# Mutating a minibinder against a PEBP-like protein from Clonostachys

The target is a PEBP-like protein from Clonostachys.

Target sequence: MSQTPPGYKYSTDQALTVTVANAAVAPGSYVPIQTLSEPVASPGLDFSNISSTSAHVVVMLDLDPPLADEDRKYAPLLHWLTAIPSGVSSLAANDTTTEAIAPYVPPQPPAGSAPHRYVTLLLKDTRDKFSAPAGFEGPYEDLFARVNFDLDGFIKAGGFEIEAAHWFTTKPAE

Starting binder sequence: KKEKSAEFVAELGKAAAKAFEELAEQGKSPSEIWKEMARRMLKRFSEYSEELVRDDLYLIFLGLLAKYQRRKAAQ

Computed backbone of the complex, before any changes:
Amino acid sequence: MSQTPPGYKYSTDQALTVTVANAAVAPGSYVPIQTLSEPVASPGLDFSNISSTSAHVVVMLDLDPPLADEDRKYAPLLHWLTAIPSGVSSLAANDTTTEAIAPYVPPQPPAGSAPHRYVTLLLKDTRDKFSAPAGFEGPYEDLFARVNFDLDGFIKAGGFEIEAAHWFTTKPAE
Amino acid sequence: KKEKSAEFVAELGKAAAKAFEELAEQGKSPSEIWKEMARRMLKRFSEYSEELVRDDLYLIFLGLLAKYQRRKAAQ
């Protein structure tokens, strides 16, 4: 079973476990925005099911900004980009032990939008030490730098390989 | 309606940051902050199209929200 949205260019059968508000989020499920906002925190990740000792890169994307089927002009929007050292197979919720290349931005589809699809990719990184590929250094504090994130270019430039994925949807509060 | 300018972006960013801090201090949720911030900026910047204001404001809002989260985590 694919762990990415139907019709998405990238696919894998390998699941990444994503935990929000102390509960694993079922792949492809709808998550109420209140669950993602109370508190606002990066999700926990578990990928101990993967037989690999490599380093990893985590990329979280919104596939539908700003208004889903009406207007996806900002898609994909980079919500999180962080490196995970070799030998590490999980990340605690609201991790503060590593410095993300693109700090976590919580899902917050704007009022009036249909649901947005949020994809988290776990990429295998075979290099000794992560360095952002040329053109992907950021800074990413300015969200205008995160618009139309070139995922294909990022994967190619870093020589990354998709190892696992997760996705969910959420929509604006009523 | 007026076209986007560097002055518009700077003024929208300043007004949005002020509104965000005020609403966050009141304990508003991120959804509540977005709704009220959008209402204020659409009114204040009414000489610009609603699409331009909403689109730029959304990216500014997400940046402010992410920054706020990092500050709370560091406390």

All structures and effects described here are predictions from a structural model, and none has been verified by experiment.

## Y58V and L65F

Is the binder's Y58V and L65F pair likely to harm binding?

Prediction: Yes, it is likely very harmful compared with the template, meaning the best design so far, here the starting binder. Both positions lie in helix 3. Y58 rests against target Q108 and P110 and hydrogen-bonds to the Q108 backbone, while L65 touches target P106. The mutant cannot be placed reliably on the target. Valine lacks tyrosine's reach and hydroxyl, and phenylalanine is bulkier than leucine, so either mutation could be responsible.

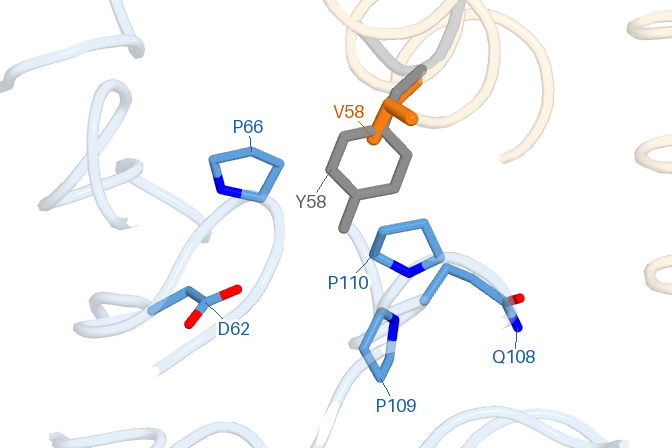
Y58V near target Q108 and P110, with the old side chain in gray, the new one in orange and target residues in blue. The close-ups each come from a single predicted structure, whose polar contacts are dashed; the description keeps to bonds found in a majority of the models.

## L65K

Is L65K on its own worth making?

Prediction: Probably not; binding is predicted to fall sharply. Lysine trades leucine's contact with target P106 for a hydrogen bond to target Q108. Contacts form elsewhere, including binder V9 with target F144 and binder L59 with target L77, but helix 2 loses its hold on target S37, P110 and E174. A charged side chain seems a poor substitute for a nonpolar one against the proline ring.

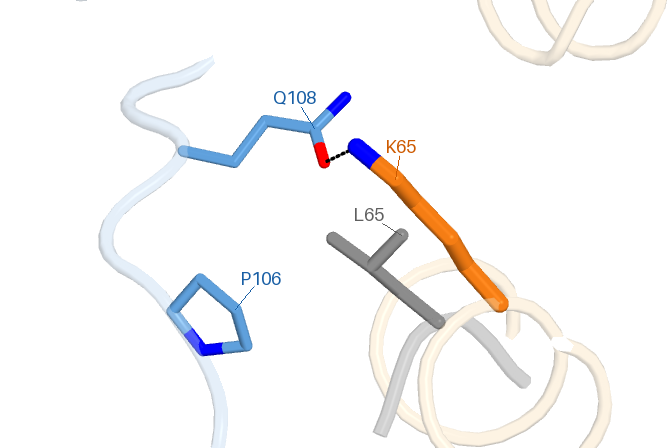
L65K with target P106 and Q108.

## L59F

What is the expected binding outcome of L59F?

Prediction: Probably greatly diminished binding. L59, in helix 3, nestles among target Y74, L143, F144 and V147, a hydrophobic cluster. With phenylalanine, the model finds no dependable binding arrangement. The new residue is also hydrophobic, so the likely problem is shape: a rigid ring may not fit where branched leucine does.

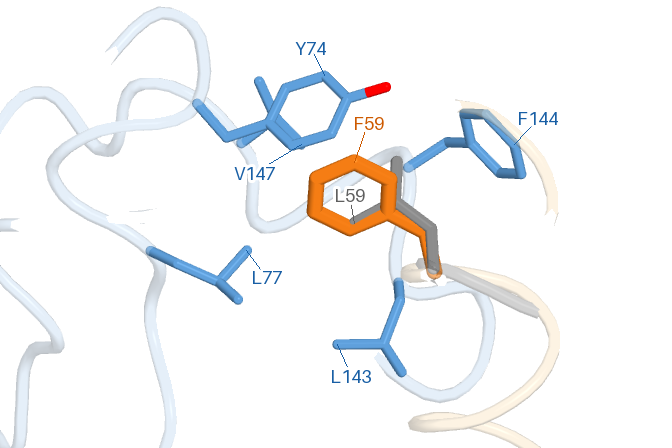
L59F laid onto the template's pose, with target Y74, L77, L143, F144 and V147.

## Y58M

What does Y58M do to binding?

Prediction: A large reduction. This mutant changes binder position 58 alone, and its placement on the target becomes uncertain. Methionine is long and nonpolar, but it offers neither a flat ring to lay against target P110 nor a hydroxyl for the backbone of target Q108. Hydrophobicity alone appears insufficient here.

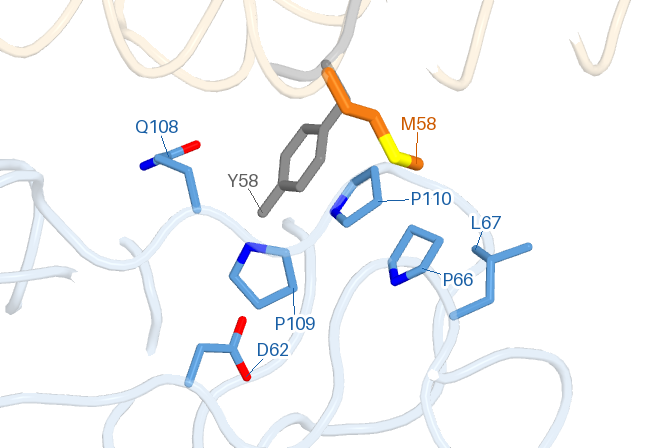
Y58M laid onto the template's pose, with target residues including P66, Q108 and P110.

## S46P

Is S46P positive, negative or null for affinity?

Prediction: Positive, most likely. Position 46 lies in the binder's loop between helices 2 and 3, and neither serine nor proline keeps steady contact with the target. Elsewhere, binder V9 meets target F144 and binder L59 reaches target L77. Those contacts also appear with L65K, so they do not explain the gain by themselves. Proline restricts the backbone and may help hold the helices in position. S46P enters the template.

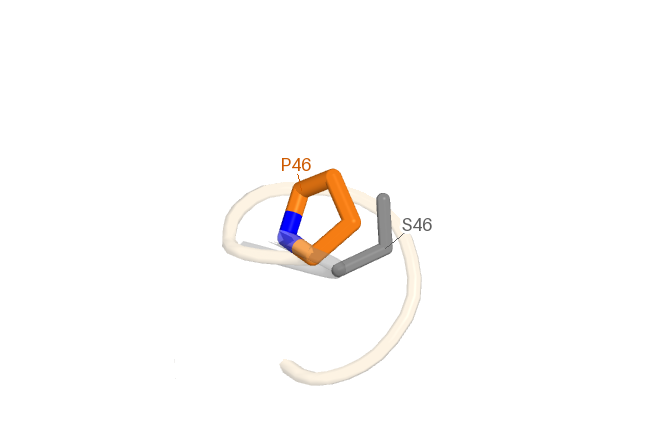
S46P, with no target residue close enough to be drawn.

## L65Y and A66V

Are L65Y and A66V together likely to harm binding?

Prediction: Yes, they are likely very harmful. In the template, L65 lies against target P106 and Q108, and its helix 3 neighbor A66 touches target V105. The mutant has no trustworthy bound structure. Both mutations add bulk against the same stretch of target loop, so crowding is plausible, though their effects cannot be separated.

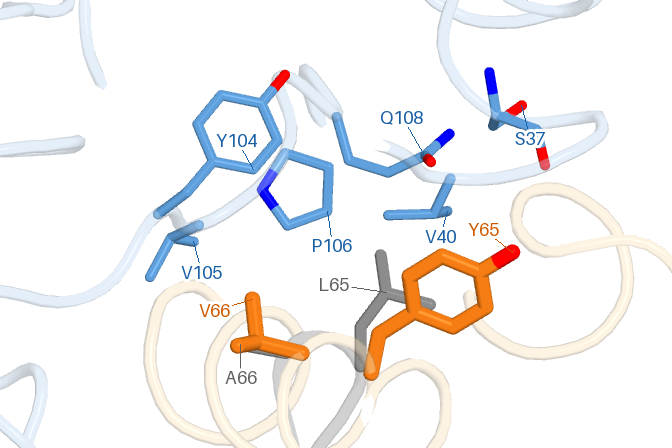
L65Y and A66V laid onto the template's pose, with target residues including V105, P106 and Q108.

## D56N

Is it worth introducing D56N?

Prediction: Probably, yes. A gain in binding is predicted. Aspartate and asparagine both touch target F144 from this helix 3 position, so no new contact accounts for the difference. Asparagine keeps roughly the same shape without the negative charge, and a neutral amide is probably easier to bury beside an aromatic ring. The template now carries S46P and D56N.

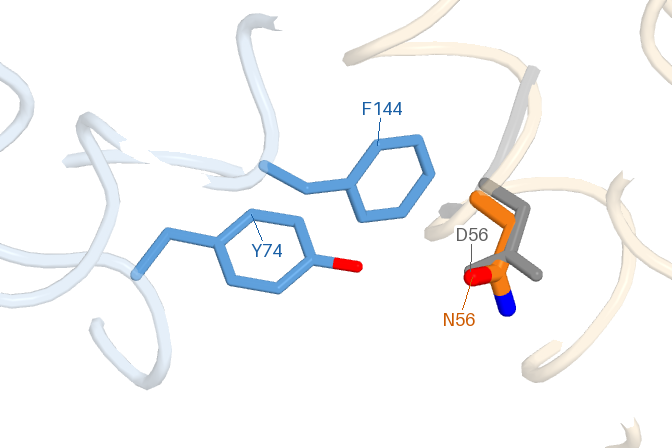
D56N with target Y74 and F144.

## S31P and Y58E

What binding outcome is expected from S31P with Y58E?

Prediction: Probably much weaker binding. The template holds target Q108 through hydrogen bonds from S31 in helix 2 and Y58 in helix 3, and the mutant yields no convincing complex. Proline removes the serine hydroxyl, while glutamate replaces the ring beside target P110 with a charge. The earlier Y58M result suggests that losing tyrosine could be enough, but S31P may contribute.

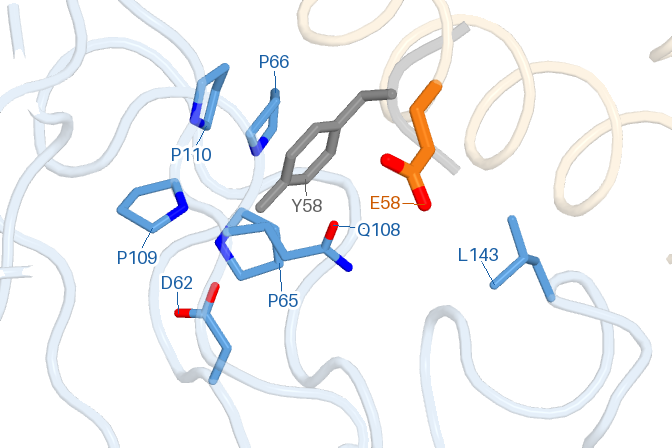
Y58E with target residues including D62, Q108 and P110.

## L59E

What is the binding outcome of L59E?

Prediction: A steep reduction. The template's L59 is surrounded by target Y74, L77, L143, F144 and V147, and with glutamate the binder no longer settles into a credible position. Burying a carboxylate among these side chains would probably be costly. Together with L59F, this suggests that the site needs both a nonpolar residue and a suitable shape.

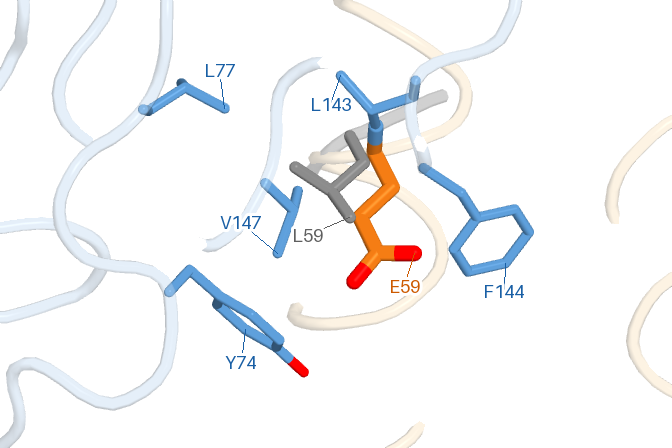
L59E with target Y74, L77, L143, F144 and V147.

## A38L and A66G

How do A38L and A66G together rate for affinity: positive, negative or null?

Prediction: Most likely positive. Position 38, in helix 2, has no lasting target contact before or after. At position 66, alanine's contact with target V105 gives way to glycine only grazing target Y104 and P106. Farther along helix 3, R70 gains a hydrogen bond to the backbone of target Y104, and A73 meets target A41.

Glycine may let the helix approach more closely, or leucine may brace the binder's own fold. Neither mutation is tested alone, and both join the template.

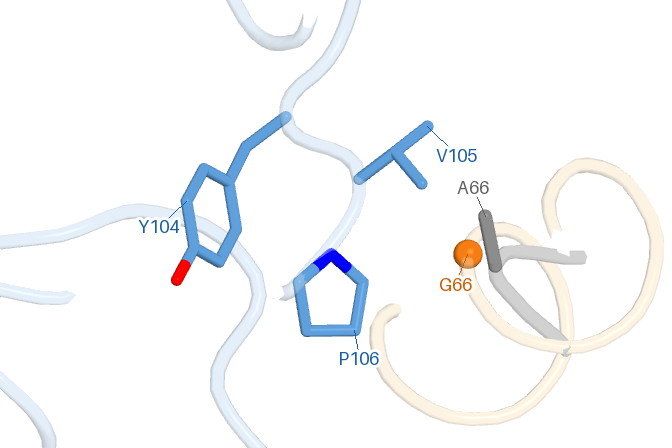
A66G with target Y104, V105 and P106.

## S31E and R70A

Is combining S31E with R70A likely to be harmful to binding?

Prediction: No, it is likely neutral. At binder position 31, the hydrogen bond to target Q108 is replaced by contacts with target P172 and A173, including a hydrogen bond to the A173 backbone. Shortening binder R70 keeps its contact with target A41 but loses target P103 and the bond to Y104. Binder P30 and Q69 also release target S37, and binder A73 leaves target A41. Gains may offset losses, or these contacts may matter little. The template stays as it is.

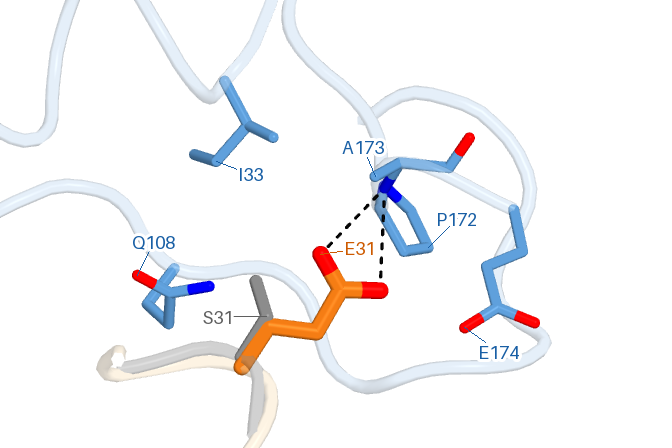
S31E with target Q108, P172, A173 and E174.

## D55L

Would D55L be worth making?

Prediction: Probably not; a large drop in binding is predicted. D55, in helix 3, forms a salt bridge with target K73, although it also sits near the like charge of target D71. Leucine still touches target K73 and Y74, keeps the backbone hydrogen bond to Y74 and adds target P66, but it cannot form the salt bridge.

Binder Q69 gains contacts, while binder W34, K35 and Y58 lose target P110, A111 and P66, respectively. The charge pair appears to be worth more than relief from the nearby repulsion.

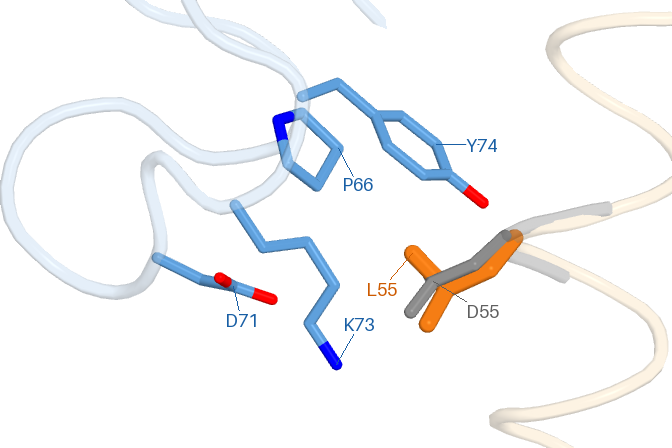
D55L with target P66, D71, K73 and Y74.

## K35I

What is the expected effect of K35I on binding?

Prediction: Probably unchanged binding. K35, in helix 2, touches target A111 and hydrogen-bonds to the backbone of target E174. Isoleucine loses that bond and only brushes A111. A bond from a flexible lysine to the very end of the target chain may contribute little. The template keeps K35.

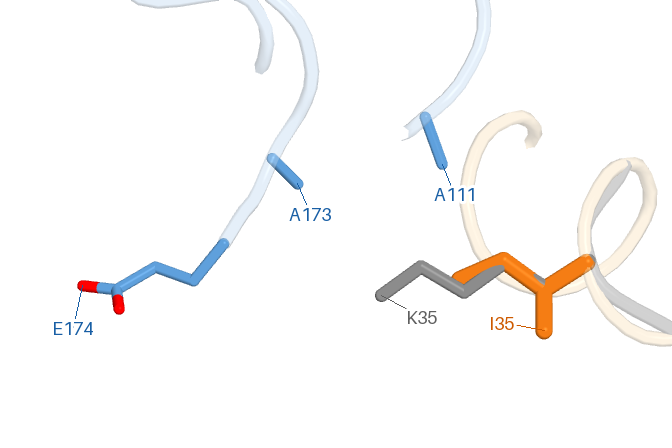
K35I with target A111, A173 and E174.

## Y58M on the updated template

What does Y58M do to binding alongside S46P, D56N, A38L and A66G?

Prediction: A large reduction again. Binder Y58 now contacts target P66 as well as Q108 and P110, and still bonds to the Q108 backbone. With methionine, the bound arrangement is once more unreliable. The accumulated mutations apparently cannot make up for losing the ring and its hydroxyl.

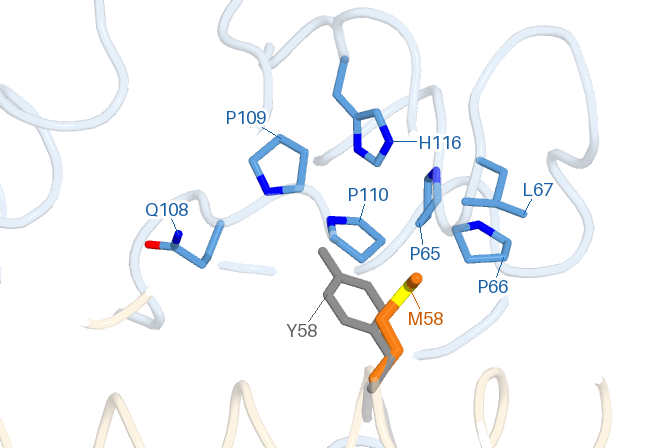
Y58M laid onto the template's pose, with target residues including P66, Q108, P110 and H116.

## Q69S

Does Q69S rate as positive, negative or null for affinity?

Prediction: Null, most likely. Q69, late in helix 3, hydrogen-bonds to the backbone of target S37 and touches target P39 and P106. The shorter serine retains only P39, which suggests that glutamine's extra reach is dispensable. The mutation is not carried forward.

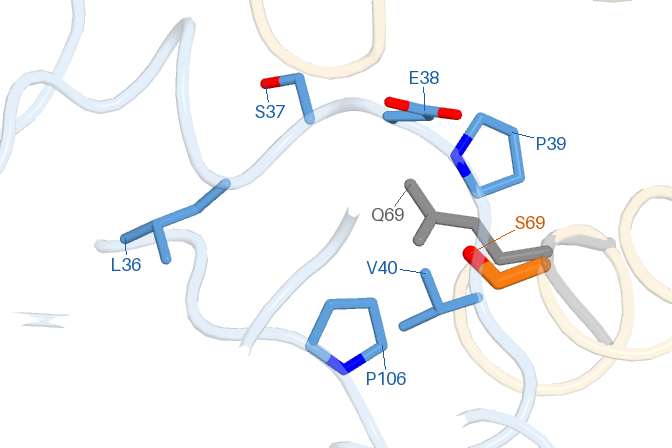
Q69S with target residues including S37, P39 and P106.

## The resulting design

The best design carries A38L, S46P, D56N and A66G. It is predicted to bind far better than the starting binder, with a confidently modelled interface.

Final binder sequence: KKEKSAEFVAELGKAAAKAFEELAEQGKSPSEIWKEMLRRMLKRFPEYSEELVRDNLYLIFLGLLGKYQRRKAAQ

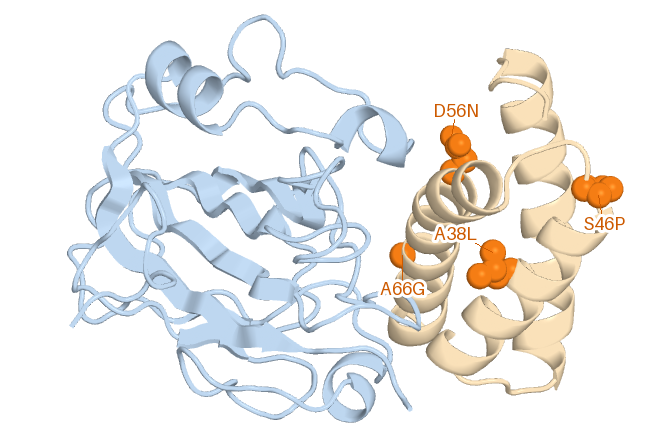
The whole final complex, with the target in pale blue, the binder in pale orange and side chains that differ from the start as orange spheres.

## What this target wants from a binder

The predictions favor an interface carried by binder helix 3, especially positions 55, 58, 59 and 65. They favor aspartate at 55 to pair with target K73, and tyrosine at 58 to lie against target P66 and P110 and bond to the Q108 backbone. Leucine is preferred at 59, in the hydrophobic cluster around target F144, and at 65, against target P106.

Around that core, they favor neutral asparagine over aspartate at binder position 56, proline in the loop at 46, and L38 paired with G66. Binder positions 35 and 69 appear tolerant, as do 31 and 70 when changed together.

The changes to avoid, according to the predictions, are replacing Y58, swapping D55 for leucine, and putting a charge or an aromatic ring at 59. Lysine at 65 is also disfavored, as are aromatic residues there, though those are seen only alongside other mutations.